The target is a cupin domain-containing protein from a Chloroflexota bacterium. An antibody Fv binds it, in the model, at a site made of strand residues, adjoining loops and a proline-rich C-terminal tail.

Target sequence: MKITSRPESLKTEKPAEREHFTGRTALRGLMEAAQPGSIFAAVVRFEPGARNNWHSHPGGQLLHVIEGEGWVQVRGQKPQRIELHDTVAADPGEEHWHGAGSQKPMSHLAVAAGETRWLEESPPPPD

Starting Fv: VH: QVQLQESGPGLVKPSETLSLTCTVSGFSVSKNALHWVRQAPGKGLEWLGVIYIAGRTFYNTPFTSRLTISVDTSKNQFSLKLSSVTAADTAVYYCARAKHEAIDHWGQGTLVTVSS VL: EIVLTQSPDFQSVTPKEKVTITCRASQSVTHHLHWYQQKPDQSPKLLIKHAKTLHSGIPSRFSGSGSGTDFTLTINSLEAEDAATYYCQQSVMEPYTFGQGTKLEIK

Here is the predicted structure of the unmutated complex.
Amino acid sequence: MKITSRPESLKTEKPAEREHFTGRTALRGLMEAAQPGSIFAAVVRFEPGARNNWHSHPGGQLLHVIEGEGWVQVRGQKPQRIELHDTVAADPGEEHWHGAGSQKPMSHLAVAAGETRWLEESPPPPD
Amino acid sequence: QVQLQESGPGLVKPSETLSLTCTVSGFSVSKNALHWVRQAPGKGLEWLGVIYIAGRTFYNTPFTSRLTISVDTSKNQFSLKLSSVTAADTAVYYCARAKHEAIDHWGQGTLVTVSS
Amino acid sequence: EIVLTQSPDFQSVTPKEKVTITCRASQSVTHHLHWYQQKPDQSPKLLIKHAKTLHSGIPSRFSGSGSGTDFTLTINSLEAEDAATYYCQQSVMEPYTFGQGTKLEIK
Repeated sequence: MKITSRPESLKTEKPAEREHFTGRTALRGLMEAAQPGSIFAAVVRFEPGARNNWHSHPGGQLLHVIEGEGWVQVRGQKPQRIELHDTVAADPGEEHWHGAGSQKPMSHLAVAAGETRWLEESPPPPD
Repeated sequence: QVQLQESGPGLVKPSETLSLTCTVSGFSVSKNALHWVRQAPGKGLEWLGVIYIAGRTFYNTPFTSRLTISVDTSKNQFSLKLSSVTAADTAVYYCARAKHEAIDHWGQGTLVTVSS
Repeated sequence: EIVLTQSPDFQSVTPKEKVTITCRASQSVTHHLHWYQQKPDQSPKLLIKHAKTLHSGIPSRFSGSGSGTDFTLTINSLEAEDAATYYCQQSVMEPYTFGQGTKLEIK
């Protein structure tokens, strides 16, 4: 068991890779995968208008909004708003994107299993 | 500069398969959402389908059993196959690219006539 | 399926007039609605994306407004070259759909 304090965790925050994100985003690692296919976790912070590309995880992904509000969309469905303390469960292999709305920032906990399969750039937020 | 060009037979017999290829330049088929749209003579635009970069496809409801969209990354091309055609499939066929889900580049279109 | 209904189907217009074309969606498309211009014997051309954003290279006399289910394309001070058929299209979800088109002709 490893405990990482909030101050220690904050020191790891860095800008997200521009190839896979639109707008200003920061990623803070919480847990590295112990082996291929194991869960990993991070906090992702999106400035207004920022979002990730369409993507999926082979083992699925759980998101929990810890600050602000934003959007998520799965292919074949309309974008859906997510608010503070909402939880999103993306099924294994489910293609989706998420991020902040146009007016407010959003941060969420992310827990996922399997290497991210990054896809194309996502559309602007619906609002 | 982004360009798309449709190619294929202009005449197809009823019950056969319509097959078209879109050759693109100025962007990679492996990194873009790619669409097919058609327009019957004197009619409006009809969206046929899309292929996303991971190969996921969506087809318009009337075409789900007859339409196949595929990508050939080595040739930087994508294609359309529409099986069991009838005269109702006579149209100009456009290939197209979307950015942020808006279709910002269109091919010049190719007329396909379905006739005995 | 989301149906887009344009109005009017056809309009005969005079140069320098302000022209308004509407698009109504059968359910909300949020801001994911786009406008295209198609001149005779040409491919469609993107005019306005995401309801209000003018596409690169499009004259400022074109503008878009609306959200949800009701959208408007406006041409301020029509020019002769604007004689064309105009289509709205939603991308809020697959399948994407087009309106039936609005044809503008010059008197």

Nothing here is measured in a lab: structures and outcomes alike are computed predictions. Numbering runs sequentially along each chain rather than by an antibody scheme. Each mutant is built on, and compared with, the best design so far, called the template.

The first mutant is heavy-chain Glu101Met + light-chain Met93Trp. The glutamate, in CDR-H3, rests against target Pro123, and the methionine, in CDR-L3, against target Lys78. With both changes, the complex is predicted to be far less stable. No reliable binding geometry emerges, so the lost charge cannot be separated from the added bulk as a cause.

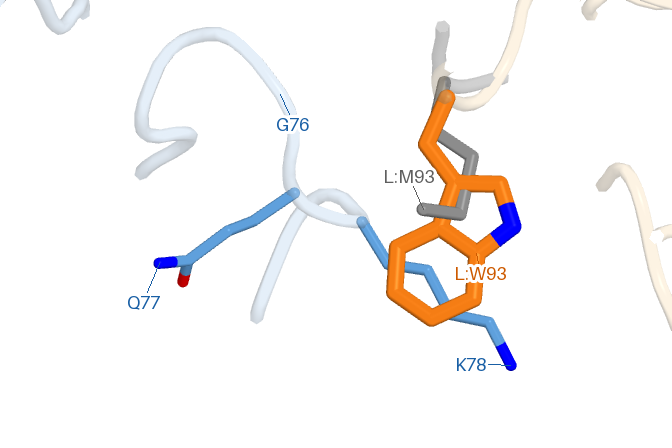
Light-chain Met93Trp is shown with the old side chain in gray, the new one in orange, and target Gly76, Gln77 and Lys78 in blue. In every panel, a dashed line is a polar contact in that particular model; the text follows the consensus of the predictions, so the two can differ.

Light-chain Thr30Tyr alters a CDR-L1 residue that touches target Pro126. This mutant's predicted affinity increases, and it becomes the template. The tyrosine keeps that contact and also reaches target Trp71 and Pro79, probably because a broad ring can span nonpolar surfaces that threonine is too short to bridge.

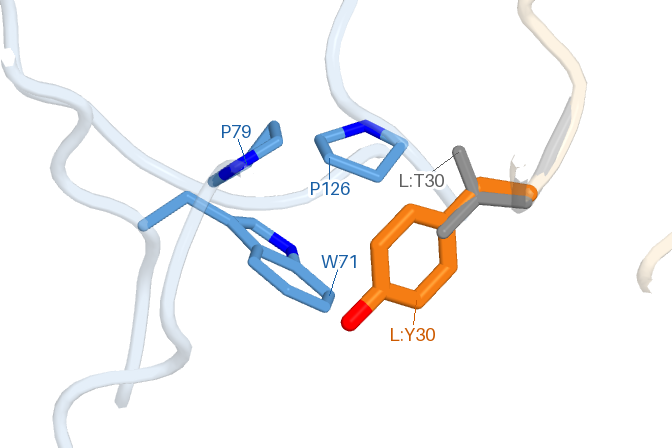
Light-chain Thr30Tyr is shown with target Trp71, Pro79 and Pro126.

Light-chain Met93Glu replaces a side chain that now lies along target Gln77 and Lys78. The computed outcome is a large loss of binding, and the antibody cannot be placed with confidence. An acid beside a lysine may look attractive, but the result suggests that methionine's flexible, nonpolar packing matters more here.

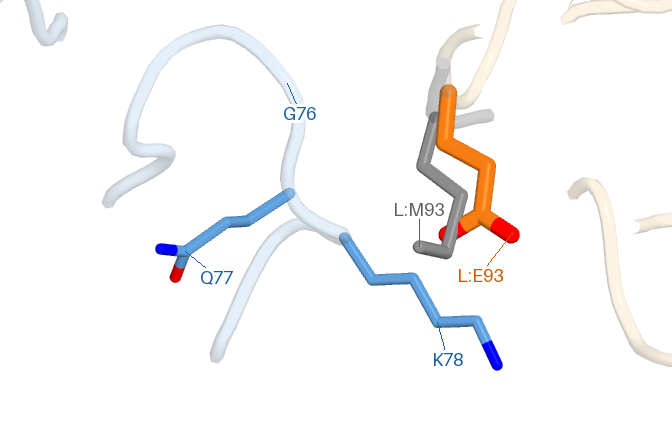
Light-chain Met93Glu is shown with target Gly76, Gln77 and Lys78.

Next comes heavy-chain Tyr52Glu + light-chain Gln27Tyr. The CDR-H2 tyrosine leans on target Arg75, while the CDR-L1 glutamine hydrogen-bonds to target Lys78. Against the template, modelled binding is far weaker. There is no dependable structure to inspect, and the loss of either interaction could be responsible.

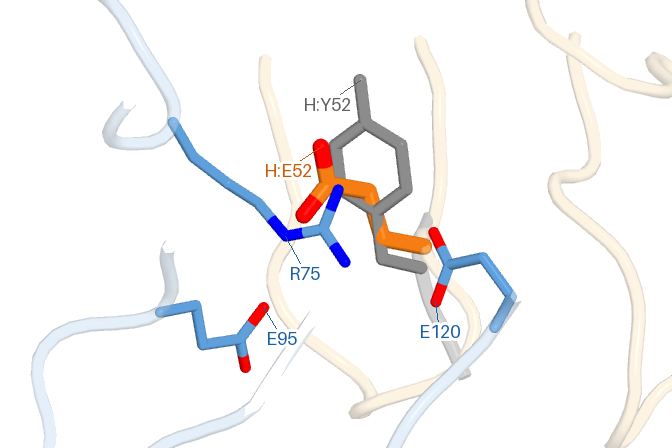
Heavy-chain Tyr52Glu is overlaid on the template's pose, with target Arg75, Glu95 and Glu120.

Heavy-chain Arg56Tyr changes a CDR-H2 residue that only grazes target Arg75 and Glu95. Bearing this change, the antibody is expected to bind much less strongly, and its position becomes uncertain. Such light contacts do not explain the drop, although the arginine may offer longer-range attraction to target Glu95.

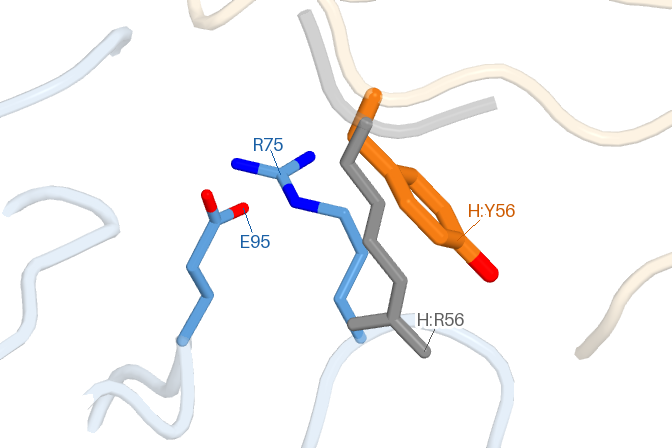
Heavy-chain Arg56Tyr is shown with target Arg75 and Glu95.

Heavy-chain Tyr52Phe + Arg56Ser removes the hydroxyl from the ring against target Arg75 and shortens the residue near target Arg75 and Glu95. With this pair, the complex is predicted to be far less stable, with no trustworthy arrangement of the partners. Losing the arginine may again be costly, but a role for the hydroxyl cannot be excluded.

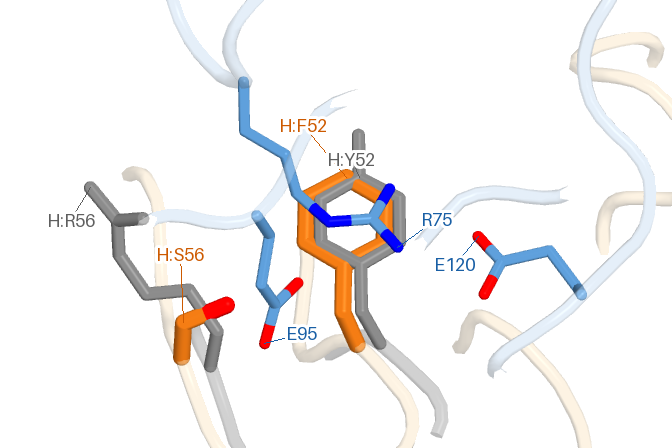
Heavy-chain Tyr52Phe + Arg56Ser is shown with target Arg75, Glu95 and Glu120.

Light-chain Tyr30Phe takes the hydroxyl off the ring that contacts target Trp71, Pro79 and Pro126. Predicted affinity is about maintained, and the template keeps its tyrosine. Phenylalanine touches the same residues, which suggests that the ring does the work at this position.

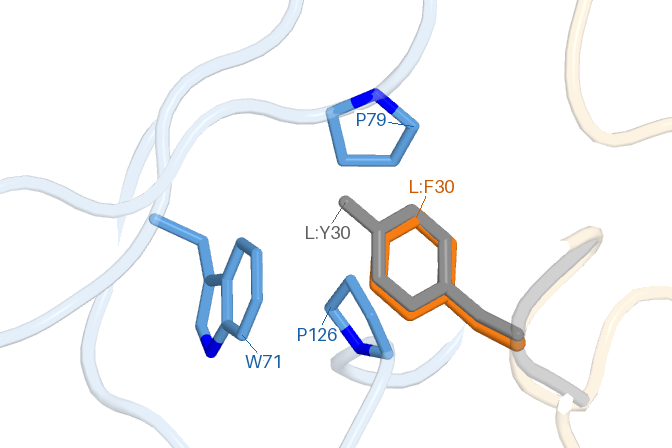
Light-chain Tyr30Phe is shown with target Trp71, Pro79 and Pro126.

Heavy-chain Tyr52Val puts a small branched side chain in place of the ring beside target Arg75. The modelled outcome is a large loss of binding, with no credible docking geometry. Because this change comes alone, it points to the tyrosine itself, whose flat face probably supports the target arginine in a way valine cannot.

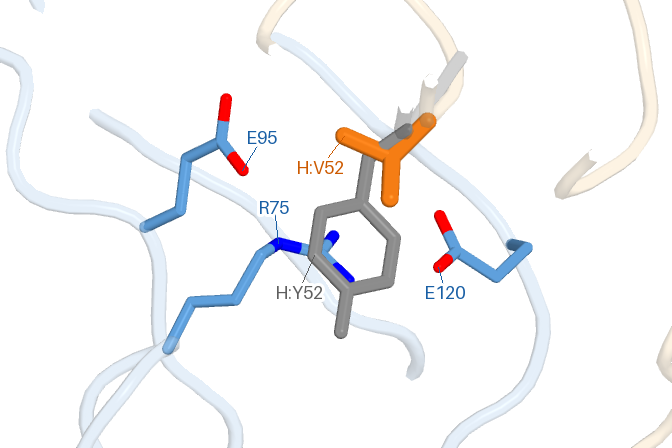
Heavy-chain Tyr52Val is shown with target Arg75, Glu95 and Glu120.

Light-chain Ser28Val alters a CDR-L1 residue whose backbone hydrogen-bonds to target Lys78. Compared with the template, predicted binding is equivalent, and the serine stays. Valine makes the same bond, as is reasonable for a main-chain interaction. Light-chain Gln27 also gains packing against target Lys78, to no evident benefit.

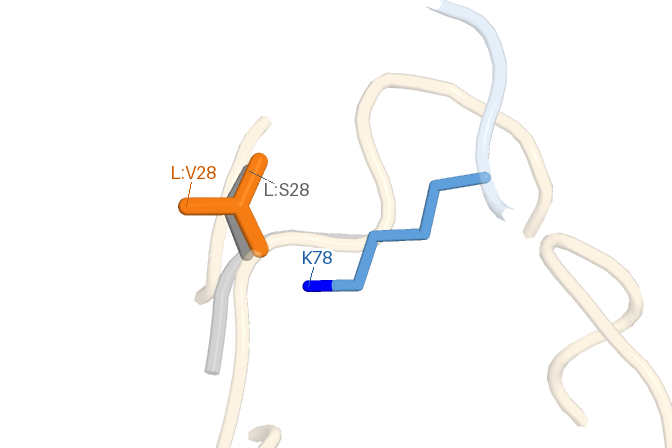
Light-chain Ser28Val is shown with target Lys78.

Light-chain His32Tyr enlarges a CDR-L1 ring that, in the template, sits against target Pro123. Carrying this change, the antibody is predicted to bind much more strongly, and the mutant becomes the template. The tyrosine contacts target Pro79, Pro123 and Pro126 and hydrogen-bonds to the backbone of target Pro124. Aromatic rings pair well with prolines, which likely explains much of the gain. The heavy chain adjusts too: its Tyr52 now touches target Glu120 and its Ile53 forms a backbone hydrogen bond to that residue, while its Ala54 eases off target Leu119.

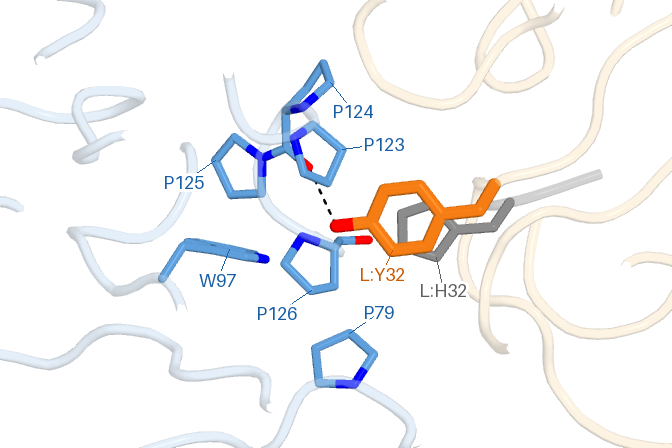
Light-chain His32Tyr is shown with target Pro79, Trp97 and Pro123 through Pro126.

Heavy-chain Ala54Val adds bulk to a CDR-H2 residue in faint contact with target Glu95, Arg117 and Leu119. With valine there, the complex is expected to be less stable. The new side chain does meet target Leu119, but heavy-chain Tyr52 loses its contact with target Glu120, heavy-chain Ile53 loses its hydrogen bond there, and light-chain His31 no longer rests on target Asp127. The branched group may nudge the antibody out of its better fit.

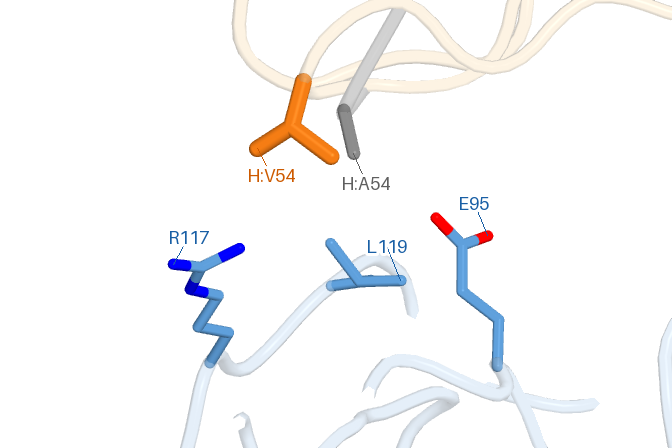
Heavy-chain Ala54Val is shown with target Glu95, Arg117 and Leu119.

Heavy-chain Ala54Asn + light-chain Tyr30Val makes that same lightly engaged position polar and removes the ring spanning target Trp71, Pro79 and Pro126. The predicted outcome is no real change in binding, so neither is kept. The asparagine hydrogen-bonds to target Glu95 and touches Leu119, while the valine retains only target Pro126. Heavy-chain Arg56 gains a salt bridge to target Glu95, and light-chain Val92 reaches target Pro79. These gains plausibly offset the missing ring.

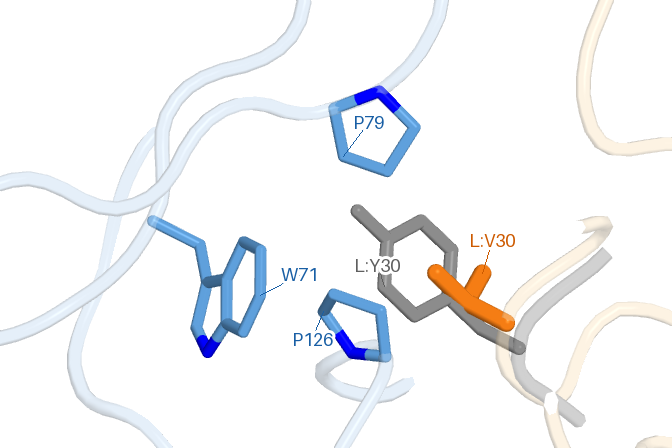
Light-chain Tyr30Val is shown with target Trp71, Pro79 and Pro126.

Heavy-chain Ile53Arg + light-chain Tyr30Val removes the same ring, along with a CDR-H2 isoleucine that lies against target Leu119 and Glu120 and makes a backbone hydrogen bond to the latter. Relative to the template, computed binding is far weaker. The arginine touches target Leu119 and bonds to its backbone, but both it and heavy-chain Tyr52 are out of contact with target Glu120. In the light chain, Val30 again keeps only target Pro126 and Val92 picks up target Pro79. Both regions seem weakened, so neither change can take the blame alone.

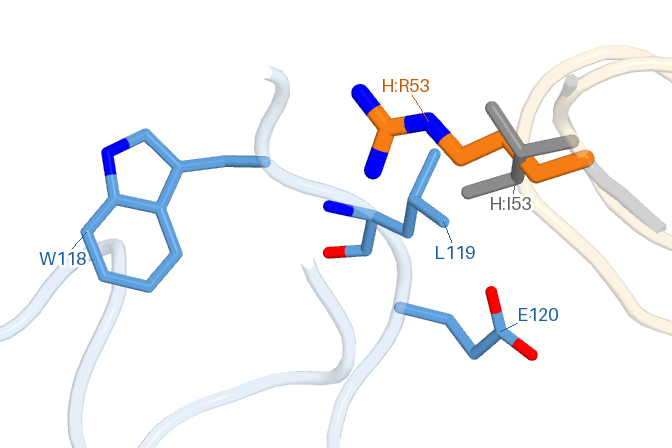
Heavy-chain Ile53Arg is shown with target Trp118, Leu119 and Glu120.

In heavy-chain Ala54Ser + light-chain His31Ile, the outgoing alanine brushes target Glu95, Arg117 and Leu119. The CDR-L1 histidine hydrogen-bonds to the backbone of target Pro125 and Pro126 and lies against Pro126 and Asp127. Bearing both changes, the antibody is predicted to bind more strongly, and the pair enters the template. The serine hydrogen-bonds to target Glu95 and touches Leu119, while the isoleucine keeps only the packing against target Pro126. Heavy-chain Glu101 gains contact with target Trp54 and a salt bridge to target Arg75. A small hydrogen-bond donor probably suits the spot beside Glu95, though neither change is tested alone.

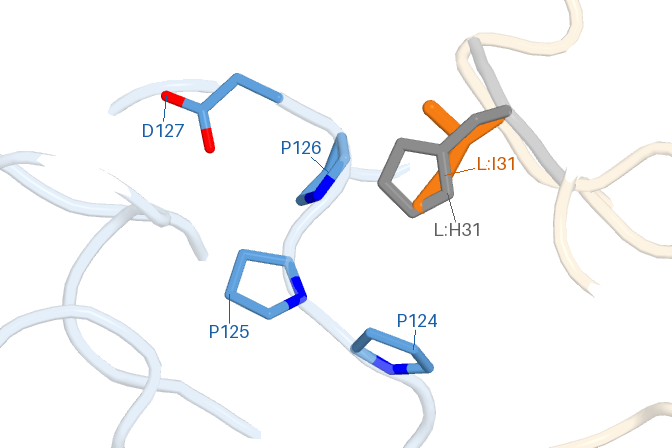
Light-chain His31Ile is shown with target Pro124, Pro125, Pro126 and Asp127.

Heavy-chain Asn32Asp puts a negative charge on a CDR-H1 residue that scarcely reaches target Glu120. The complex is predicted to be about as stable as before, and the asparagine is retained. The aspartate stays at the fringe, perhaps too exposed for repulsion to matter. Light-chain Tyr32 loses its contact with target Pro79 at no apparent cost.

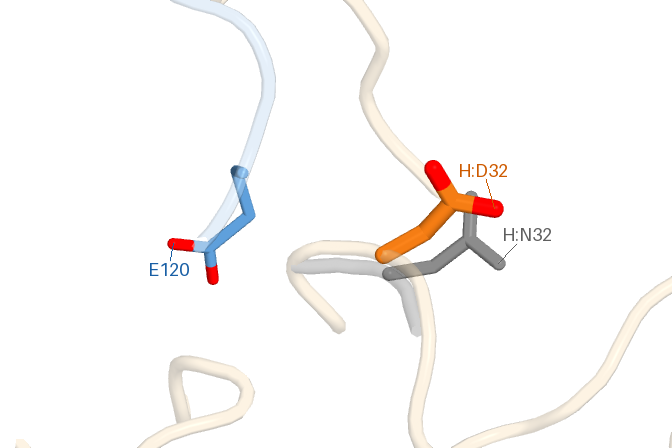
Heavy-chain Asn32Asp is shown with target Glu120.

The best design of the series carries heavy-chain Ala54Ser and light-chain Thr30Tyr + His31Ile + His32Tyr. Its interface is modelled with confidence, and its predicted binding is far stronger than that of the starting Fv.

Final Fv: VH: QVQLQESGPGLVKPSETLSLTCTVSGFSVSKNALHWVRQAPGKGLEWLGVIYISGRTFYNTPFTSRLTISVDTSKNQFSLKLSSVTAADTAVYYCARAKHEAIDHWGQGTLVTVSS VL: EIVLTQSPDFQSVTPKEKVTITCRASQSVYIYLHWYQQKPDQSPKLLIKHAKTLHSGIPSRFSGSGSGTDFTLTINSLEAEDAATYYCQQSVMEPYTFGQGTKLEIK

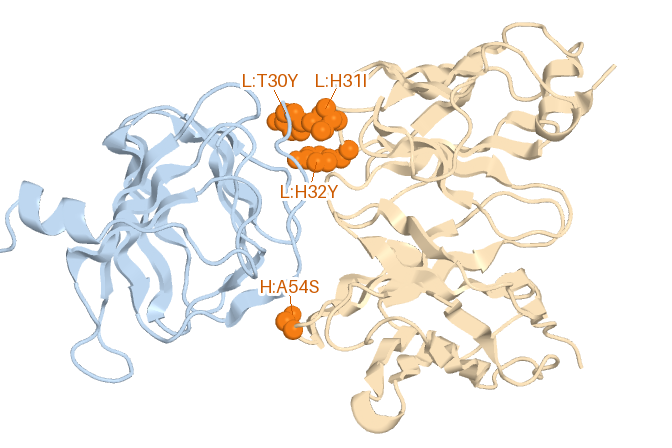
The whole final complex is shown with the target in pale blue, the antibody in pale orange, and the side chains that differ from the start as orange spheres.

Against this target, the predictions favor aromatic rings in CDR-L1 facing the prolines. Light-chain position 30 takes tyrosine or phenylalanine to span target Trp71, Pro79 and Pro126. Light-chain position 32 does better with tyrosine, which both packs against the tail and bonds to its backbone. In CDR-L3, the predictions favor keeping Met93 along target Gly76 to Lys78, flanked by the hydrogen bonds of light-chain Val92 and Glu94.

On the heavy chain, they favor Tyr52 against target Arg75, Ile53 against target Leu119 and Glu120, and Arg56 near target Glu95. A small polar residue at heavy-chain position 54 fits well, at least as serine paired with light-chain Ile31. Heavy-chain His100 and Glu101 supply polar partners for target Glu121 and Arg75, respectively.

The predictions disfavor glutamate at light-chain position 93, valine at heavy-chain position 52 or 54, and tyrosine at heavy-chain position 56. They also argue for caution with any change that pulls CDR-H2 away from target Glu120, even when it adds a contact of its own.